# Redesigning a minibinder interface on a flavin reductase like domain

The target is a flavin reductase like domain-containing protein from Lachnospiraceae; the sequence shown may be one domain of it. Proteins of this family typically bind a flavin cofactor. The binder is a 67-residue minibinder. Every structure and verdict here is a prediction model's reading of the interface, not a laboratory result.

Target sequence: MHTFQPLPFDLVEFNPFTKIGKEWALVTAGNKEKANTMTVSWGGVGVLWGKNVAFIFVRDSRYTKEFIDANEFFSITFLSGQYRDALNYCGSHSGRDEDKFAAAGLNLATRHNIPYVDEGNFVLLCEKMSATRITEDSFLLPEIKEKWYKDGDMHTMYVAEIIDILAR

Starting binder sequence: SNYTVKEKIEMAIEALKNGDSKGLNEAMNLDYEDGSDSGFEAIDIIFQYEEPARSIKALEDYAKEFD

The two are predicted to dock like this:
Amino acid sequence: MHTFQPLPFDLVEFNPFTKIGKEWALVTAGNKEKANTMTVSWGGVGVLWGKNVAFIFVRDSRYTKEFIDANEFFSITFLSGQYRDALNYCGSHSGRDEDKFAAAGLNLATRHNIPYVDEGNFVLLCEKMSATRITEDSFLLPEIKEKWYKDGDMHTMYVAEIIDILAR
Amino acid sequence: SNYTVKEKIEMAIEALKNGDSKGLNEAMNLDYEDGSDSGFEAIDIIFQYEEPARSIKALEDYAKEFD
């Protein structure tokens, strides 16, 4: 793998509908001694509170939530299509019972003690700004609650400043 | 390969029931290769849960939309 370099925001070309919704990403949290990752197909980027931000959604039941809640930072790593099997794996398995990095053939890297996935080609380094648990009474369209939240396993929406972008 | 959306869902369910990670990846890759919005929803369902039993139940309910 070649070395990641910082990328200025004004050079970023990023379509979240394809990058996140179809190509997916790995959300990684922890530190260099212990980290966990999970595949996301939902989320976004934008501008809030005068900052460039990312939005991620994490269910109460997810192991990675423990790592996200315990740390000030997380990363969002995007990978080329050759890693599709690794993304499938990280989205359908829990790190509670295995080393998910080893199982998926991925390597943990760090920048400024923020863990990310070394096999990526575009990385958002994020500092948490807010965490808002979605509540059952938030749904103006009740079919969303019925389809995705029947058992009460709600998402928390994390809004995080994108403090650095790595690209290679 | 020309699997229907329902067939891909059923392949994923069978793989989950058997603990077949390779079979699950194959089913999910077929759905990705076709680019169907319905197929992406099946993968979105799989990505919601760490427990296979929860994914299986949700996929079985989704598959009924194609009866």
């Amino acid at each position: 793998m070649h070395t990641f370099q910082p990328l200025p925001f004004d050079l970023v070309e990023f379509n979240p509908f394809t990058k996140i919704g179809k190509e997916w990403a790995l959300v990684t949290a922890g530190n260099k001694e212990k980290a966990n990752t999970m595949t996301v197909s939902w989320g976004g980027v934008g501008v809030l509170w005068g900052k460039n931000v990312a939005f991620i959604f994490v269910r109460d039941s997810r192991y990675t939530k423990e790592f996200i809640d315990a740390n000030e930072f997380f990363s969002i790593t995007f990978l080329s299509g050759q890693y599709r099997d690794a993304l499938n794996y990280c989205g359908s398995h829990s790190g509670r019972d295995e080393d998910k990095f080893a199982a998926a053939g991925l390597n943990l890297a760090t920048r400024h003690n923020i863990p990310y996935v070394d096999e990526g080609n575009f990385v958002l380094l994020c500092e948490k700004m807010s965490a808002t648990r979605i509540t059952e009474d938030s749904f103006l369209l009740p079919e969303i609650k019925e389809k995705w939240y029947k058992d009460g396993d709600m998402h928390t929406m994390y809004v995080a400043e994108i403090i650095d972008i790595l690209a290679r | 390969s020309n699997y229907t959306v329902k067939e891909k869902i059923e392949m994923a369910i069978e793989a989950l029931k058997n603990g077949d990670s390779k079979g699950l990846n194959e089913a999910m890759n077929l759905d990705y290769e076709d680019g169907s919005d319905s197929g992406f929803e099946a993968i979105d369902i799989i990505f919601q849960y760490e427990e296979p039993a929860r994914s299986i139940k949700a996929l079985e309910d989704y598959a009924k939309e194609f009866d």

## The site and the starting interface

The target's site mixes aromatic surface (Trp24, Trp42, Trp148) with positive charge (Arg59, Arg62, Lys147), an acidic loop (Asp151, Asp153) and a polar helical stretch around Asp85 and Asn88.

The binder meets it mainly with helices 2 and 3. On helix 2, Ser21 hydrogen-bonds target His93, and Asn29 hydrogen-bonds target Asp85 and Asn88. On helix 3, Ile43, Ile45 and Phe47 cover target tryptophans, while Asp44 hydrogen-bonds target Ser41 and Trp42. In the loop that follows, Glu50 pairs with target Arg62 and Arg96. On helix 4, Arg54 pairs with target Asp151 and Asp153.

## Asn29His/Arg54His

This variant changes two polar contact residues. Asn29 hydrogen-bonds target Asp85 and Asn88; Arg54 makes salt bridges with target Asp151 and Asp153.

The Asn29His/Arg54His variant looks like a far worse binder than the parent sequence, by prediction, so neither swap is kept. His29 holds the Asp85 bond and touches target Arg84 but loses Asn88, and His54 has no steady target contact. Losing arginine's full positive charge beside two aspartates probably hurts, though the pair cannot be separated here.

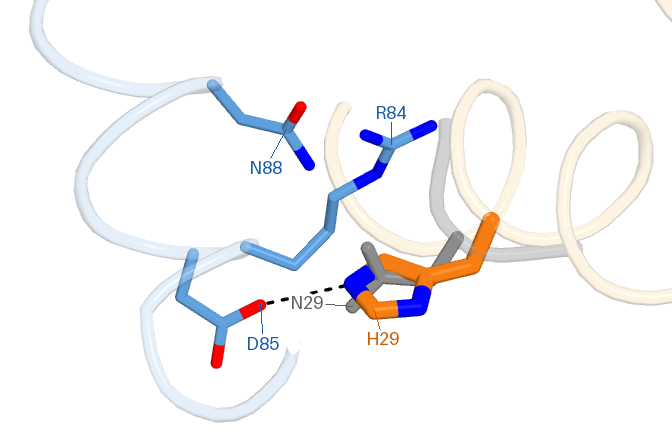
Close-up of Asn29His, with the old side chain in gray, the new one in orange and target residues Arg84, Asp85 and Asn88 in blue. Throughout, dashed lines are the polar contacts of just the one model drawn; the discussion ignores those that don't recur across predictions.

## Lys8Leu

Lys8 sits on helix 1 of the binder and has no steady contact with the target.

With Lys8Leu, predicted binding improves, and the swap is carried forward into the parent sequence. Leu8 makes no steady target contact either. Elsewhere, binder Asn25 gains hydrogen bonds to target Asp85 and Asn88. The swap replaces a charge with a greasy side chain, which may suit the binder's own packing, but the contacts do not establish that.

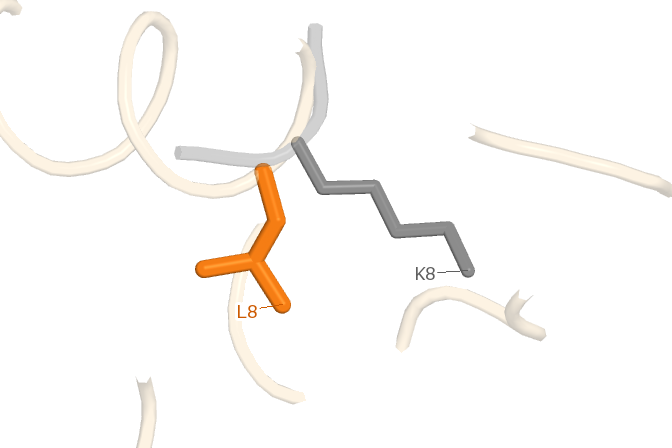
Close-up of Lys8Leu on helix 1 of the binder, with no target residue near enough to be drawn.

## Glu50Asp

Glu50, in the loop after helix 3, forms salt bridges with target Arg62 and Arg96, hydrogen-bonds Ser94 and the backbone of Tyr63, and rests against Arg62 and Ser94.

Predicted affinity following Glu50Asp turns out about unchanged, and the parent sequence stays as it was. Asp50 keeps the Arg62 salt bridge and the Tyr63 backbone bond but gives up Arg96 and the Ser94 hydrogen bond. The shorter acid likely preserves the essential charge pairing with less reach.

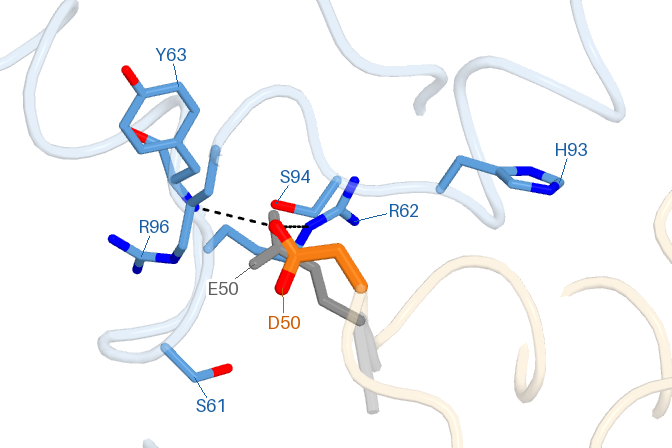
Close-up of Glu50Asp in the binder, with target residues Ser61, Arg62, Tyr63, His93, Ser94 and Arg96.

## Ile43Trp/Asp44Trp

Two neighbors on helix 3 become tryptophan. Ile43 covers target Trp24; Asp44 hydrogen-bonds target Ser41 and Trp42 and also touches Trp42.

The Ile43Trp/Asp44Trp variant looks like a far worse binder in the model's view, and both swaps are dropped. Trp43 still meets Trp24. Trp44 touches Gly21, Ser41 and Trp42 and bonds the backbone of Gly21, but the hydrogen bonds to Ser41 and Trp42 are gone. Two bulky rings may crowd this face; which one costs more is unresolved.

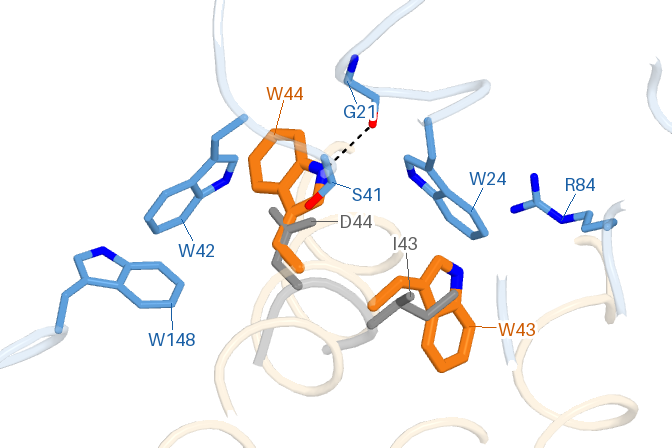
Close-up of Ile43Trp and Asp44Trp in the binder, with target residues Gly21, Trp24, Ser41, Trp42, Arg84 and Trp148.

## Ile46Val

Ile46, on helix 3, only grazes target Gly91 and Ser92.

With Ile46Val, binding is predicted to weaken sharply, and the parent sequence keeps isoleucine. Val46 grazes the same two residues, so its direct contacts do not explain so large a drop. Nearby, binder Phe40 loses its contact with target Trp24. The smaller side chain may leave a gap, perhaps within the binder itself.

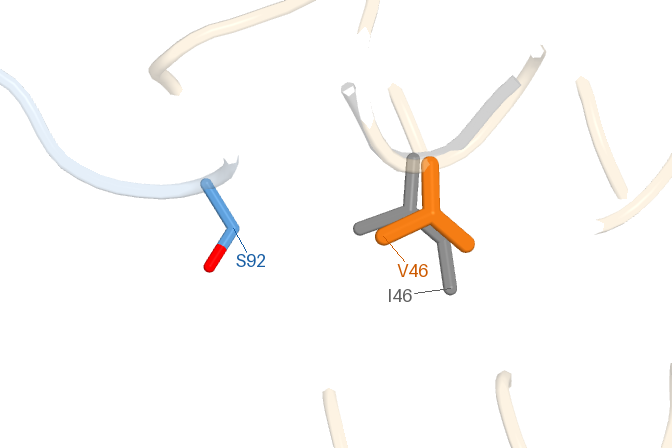
Close-up of Ile46Val in the binder, with target residue Ser92.

## Arg54Glu

Arg54, on helix 4, has salt bridges to target Asp151 and Asp153.

Affinity following Arg54Glu is predicted to be lower, and the swap is not kept. Glu54 loses both salt bridges and places a negative charge close to the negative Asp151. Repulsion between like charges is the probable reason.

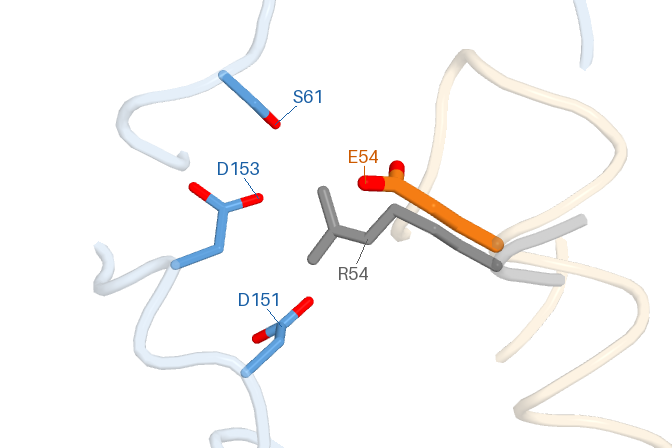
Close-up of Arg54Glu in the binder, with target residues Ser61, Asp151 and Asp153.

## Ser21Asn

Ser21, on helix 2, hydrogen-bonds target His93.

The Ser21Asn variant looks like a better binder than the parent sequence, again by prediction, and the swap is carried forward alongside Lys8Leu. Asn21 keeps the His93 bond and adds surface contact with the same residue. Binder Tyr32 also gains contacts with target Trp24 and Arg84 and a bond to the backbone of Lys22. A larger polar side chain probably covers His93 better while still satisfying it.

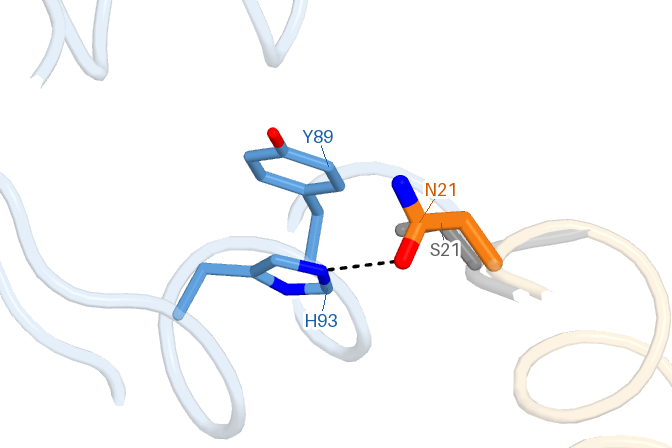
Close-up of Ser21Asn in the binder, with target residues Tyr89 and His93.

## Met28Leu

Met28, on helix 2, rests against target Asn88.

With Met28Leu, predicted binding weakens greatly, and methionine stays. Leu28 still meets Asn88, so the direct contact does not account for the loss. What changes is nearby: binder Tyr32 loses Trp24 and the Lys22 backbone bond. Leucine's different shape may disturb the neighborhood, but that is tentative.

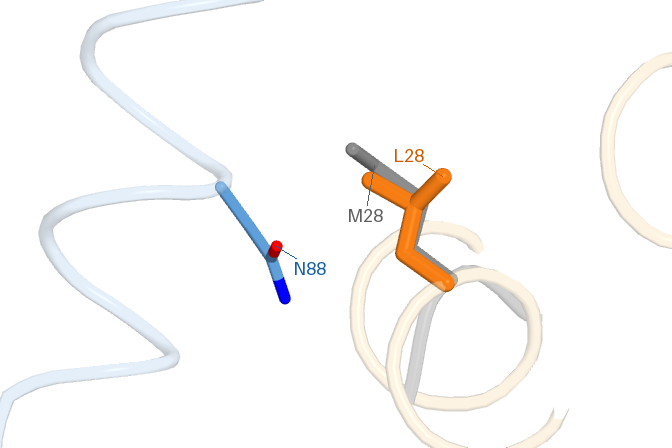
Close-up of Met28Leu in the binder, with target residue Asn88.

## Glu41Thr

Glu41, on helix 3, forms a salt bridge with target Lys147 and touches both Lys147 and Trp148.

Computed affinity following Glu41Thr turns out lower, and the parent sequence is unchanged. Thr41 still touches Trp148 but has no contact with Lys147. Threonine is shorter and uncharged, so the lost charge pairing is the likely cost.

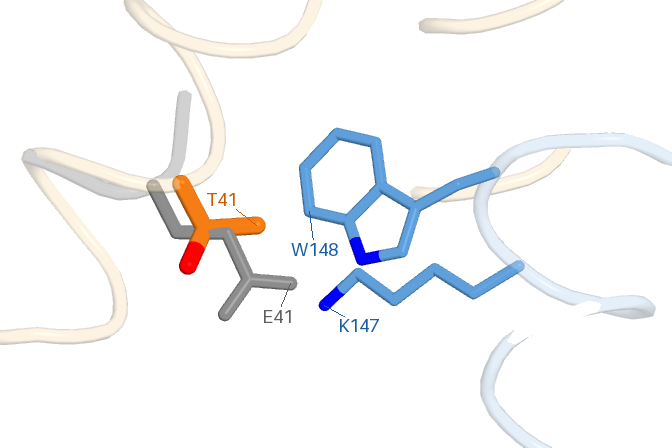
Close-up of Glu41Thr in the binder, with target residues Lys147 and Trp148.

## Ala42Gly/Glu50Asp

Ala42, on helix 3, has no steady target contact. Glu50 pairs with target Arg62 and Arg96 and bonds Ser94 and the Tyr63 backbone.

The Ala42Gly/Glu50Asp variant looks like a far worse binder, as modelled, and neither swap is kept. Gly42 also lacks target contacts, and Asp50 again retains Arg62 and the Tyr63 backbone. Since Glu50Asp alone was roughly neutral in an earlier parent, suspicion falls on Ala42Gly: glycine tends to loosen a helix.

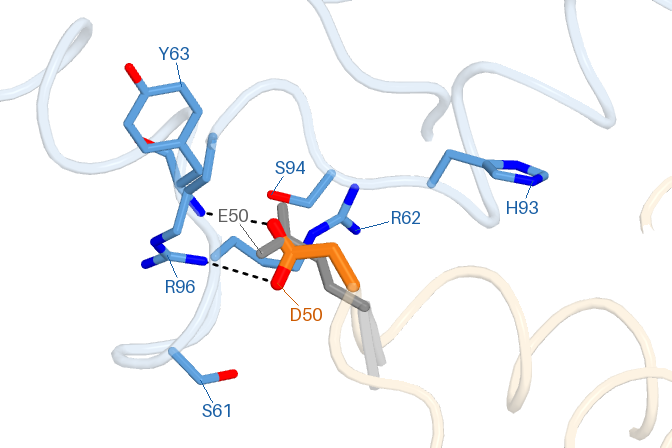
Close-up of Glu50Asp from the paired variant, with target residues Ser61, Arg62, Tyr63, His93, Ser94 and Arg96.

## Glu50Gln

The same loop glutamate, with its salt bridges to target Arg62 and Arg96, now becomes its uncharged counterpart.

With Glu50Gln, binding is predicted to weaken greatly, and glutamate remains. Gln50 touches Arg62 and Gly91 and bonds the backbone of Thr39, but both salt bridges and the Ser94 and Tyr63 contacts disappear. Glutamine is close to glutamate in size, so the missing negative charge is the probable culprit.

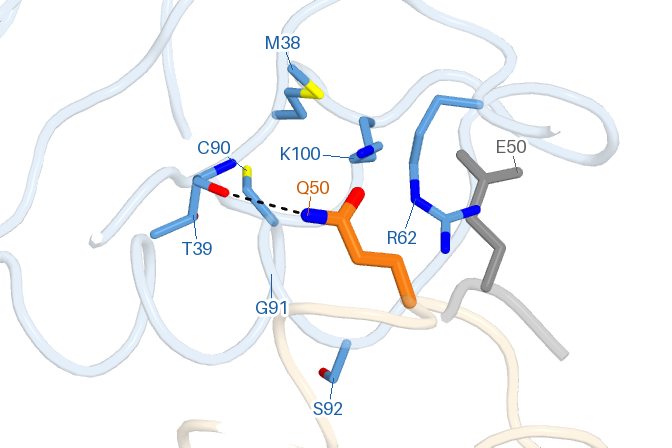
Close-up of Glu50Gln in the binder, with target residues Met38, Thr39, Arg62, Cys90, Gly91, Ser92 and Lys100.

## Glu65Asp

Glu65, near the end of helix 4, forms a salt bridge with target Lys147.

Predicted affinity following Glu65Asp is probably lower, a less certain call than most, and the swap is not adopted. Asp65 has no steady target contact. The charge is the same but the side chain is shorter, so it may simply fail to reach the lysine.

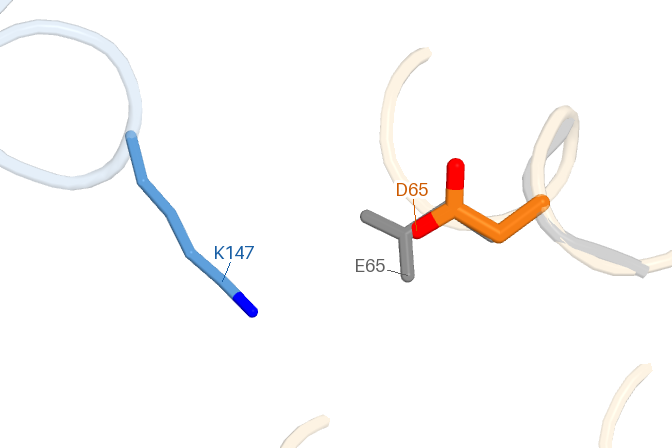
Close-up of Glu65Asp in the binder, with target residue Lys147.

## Ile43Val/Arg54Ile

Ile43 covers target Trp24. Arg54 forms salt bridges with target Asp151 and Asp153 and hydrogen-bonds Ser61.

The Ile43Val/Arg54Ile variant looks like a much worse binder than the parent sequence in the prediction, and both swaps are left behind. Val43 keeps its Trp24 contact, whereas Ile54 has no steady contact. An uncharged side chain cannot pair with the aspartates, a likely part of the loss, though the share due to Ile43Val is unknown.

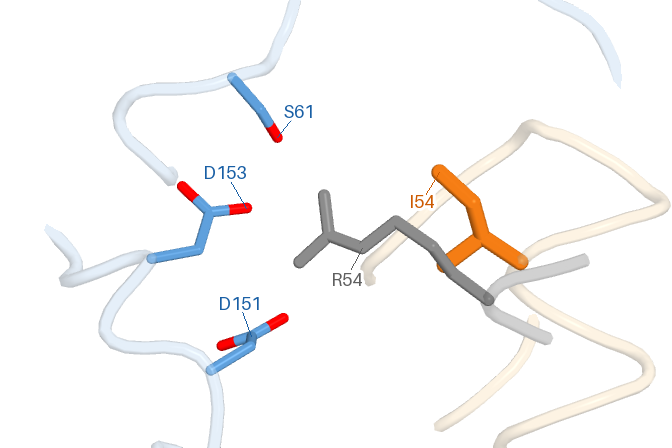
Close-up of Arg54Ile in the binder, with target residues Ser61, Asp151 and Asp153.

## Asp44Met/Ile45Leu

Asp44 hydrogen-bonds target Ser41 and Trp42, and its neighbor Ile45 rests against target Trp148.

With Asp44Met/Ile45Leu, modelled binding weakens greatly, and the parent sequence stands. Met44 touches Trp42 and Trp148 but has no hydrogen bonds; Leu45 still meets Trp148. Losing the polar partner for Ser41 and Trp42 plausibly matters, though the two swaps are not isolated.

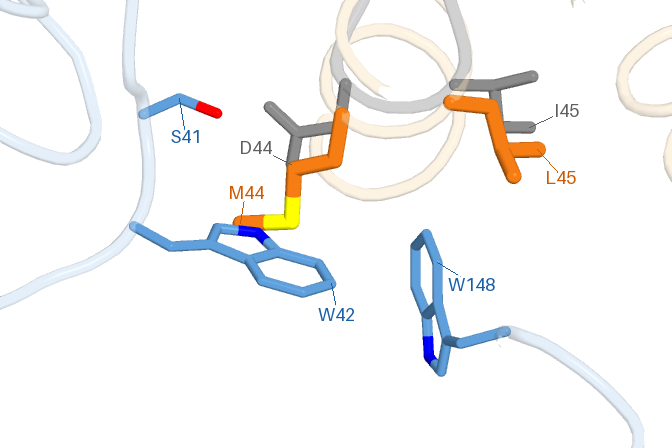
Close-up of Asp44Met and Ile45Leu in the binder, with target residues Ser41, Trp42 and Trp148.

## Tyr62Gln

Tyr62, on helix 4, makes only marginal contact with target Lys147.

Affinity following Tyr62Gln is predicted to be lower, and tyrosine is retained. Gln62 has the same marginal contact, so the interface offers no clear explanation. Loss of the aromatic ring could affect the binder's own packing, but this remains a guess.

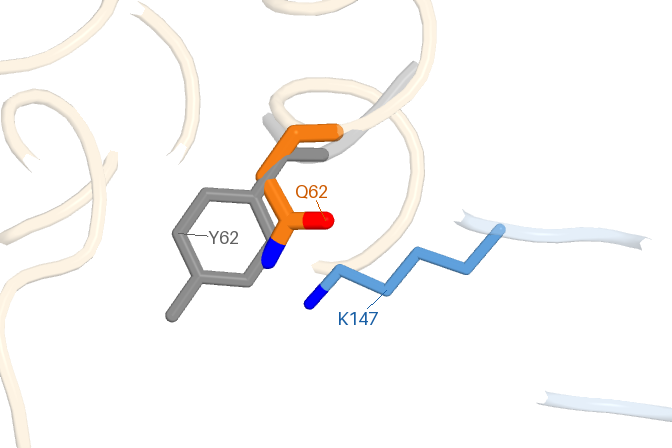
Close-up of Tyr62Gln in the binder, with target residue Lys147.

## Asn29Ala

In the current parent sequence, Asn29 hydrogen-bonds target Arg84, Asp85 and Asn88.

The Asn29Ala variant looks like a far worse binder, by the model's estimate, and is set aside. Ala29 has no steady target contact, and binder Tyr32 loses its contacts with Trp24, Arg84 and the Lys22 backbone. Alanine cannot replace the side-chain hydrogen bonds, the likeliest reason for the drop.

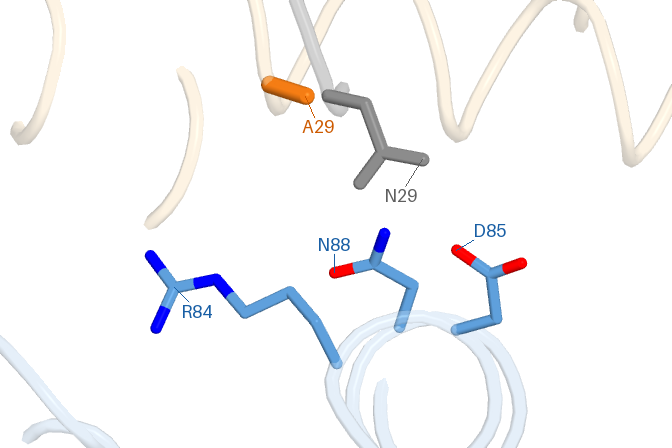
Close-up of Asn29Ala in the binder, with target residues Arg84, Asp85 and Asn88.

## Ile46Thr

Ile46 again, the helix 3 residue that only grazes target Gly91 and Ser92.

With Ile46Thr, predicted binding weakens greatly, and isoleucine stays. Thr46 grazes the same residues, while binder Tyr32 and Phe40 both lose Trp24. As with valine, the direct contacts do not explain the size of the effect; reduced greasy bulk is a reasonable suspicion.

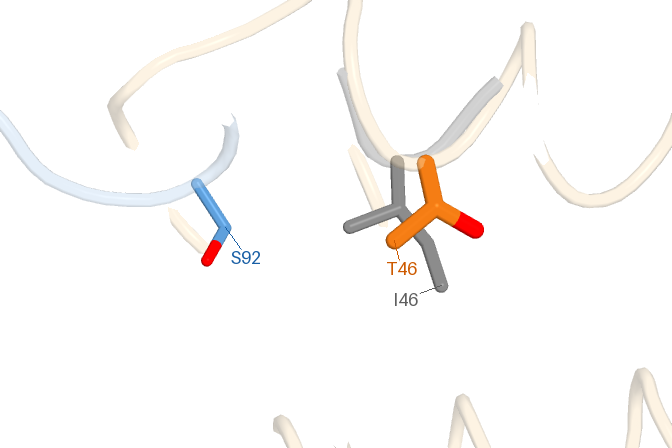
Close-up of Ile46Thr in the binder, with target residue Ser92.

## Asp31Leu/Glu50Asp

Asp31, on helix 2, has no steady target contact. Glu50 carries its salt bridges to target Arg62 and Arg96.

Predicted affinity following Asp31Leu/Glu50Asp turns out higher, and both swaps are carried forward. Leu31 makes no steady contact; Asp50 keeps Arg62 and the Tyr63 backbone but loses Arg96. Binder Gln48 gains a hydrogen bond to target His155, and Phe47 gains Asn88. Glu50Asp alone was roughly neutral earlier, so Asp31Leu may contribute most, but it was never tested alone.

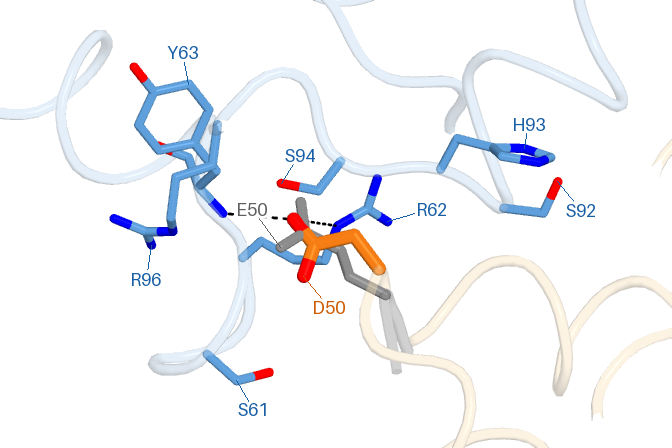
Close-up of Glu50Asp from the paired variant, with target residues Ser61, Arg62, Tyr63, Ser92, His93, Ser94 and Arg96.

## Lys17Glu

Lys17, on helix 1, has no steady target contact.

The Lys17Glu variant looks like neither a better nor a worse binder than the parent sequence, as predicted, and the swap is not adopted. Glu17 makes no steady contact either, which fits a position away from the interface that tolerates a charge reversal.

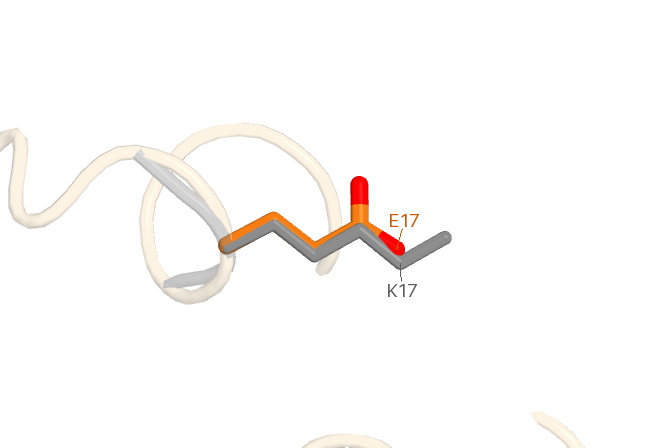
Close-up of Lys17Glu on helix 1 of the binder, with no target residue near enough to be drawn.

## The final design

The best design overall carries Lys8Leu, Ser21Asn, Asp31Leu and Glu50Asp, and is predicted to bind far better than the starting sequence.

Final binder sequence: SNYTVKELIEMAIEALKNGDNKGLNEAMNLLYEDGSDSGFEAIDIIFQYDEPARSIKALEDYAKEFD

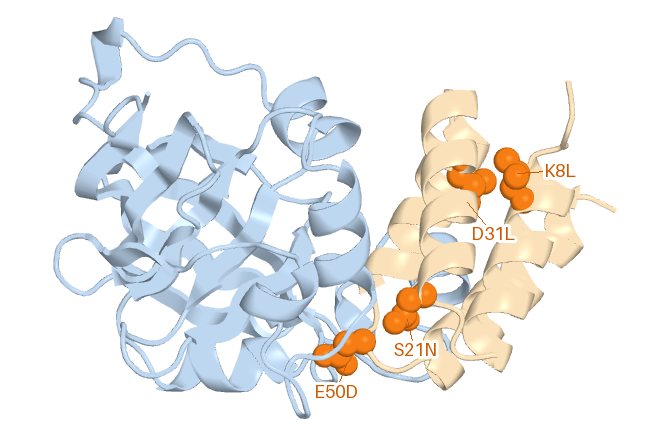
The whole final complex, with the target in pale blue, the binder in pale orange and the side chains that differ from the start as orange spheres.

## What this target wants from a binder

The predictions favor a polar helix 2. Position 29 wants asparagine, which bonds target Arg84, Asp85 and Asn88; alanine fails there, and histidine fails in a paired variant. Position 21 favors asparagine over serine against His93. Position 28 favors methionine over leucine, for reasons the contacts leave open.

Helix 3 needs greasy side chains facing the target's tryptophans, with acids placed among them. Keep Glu41 for Lys147. Keep Asp44 for Ser41 and Trp42, with the caution that both replacements were tested only in pairs. Keep isoleucine at 46, since valine and threonine both do badly, and avoid glycine at 42, where the evidence is also from a pair.

Charge matters at the edges. Position 50 needs an acid facing Arg62: aspartate serves about as well as glutamate, but glutamine does not. Position 54 needs arginine opposite Asp151 and Asp153; glutamate alone is worse, and histidine and isoleucine appear only in losing pairs. Position 65 probably prefers glutamate's longer reach to Lys147.

Finally, residues that never touch the target can still matter. Leucine at position 8 is favored, and leucine at 31 may be, while position 17 seems indifferent to its charge.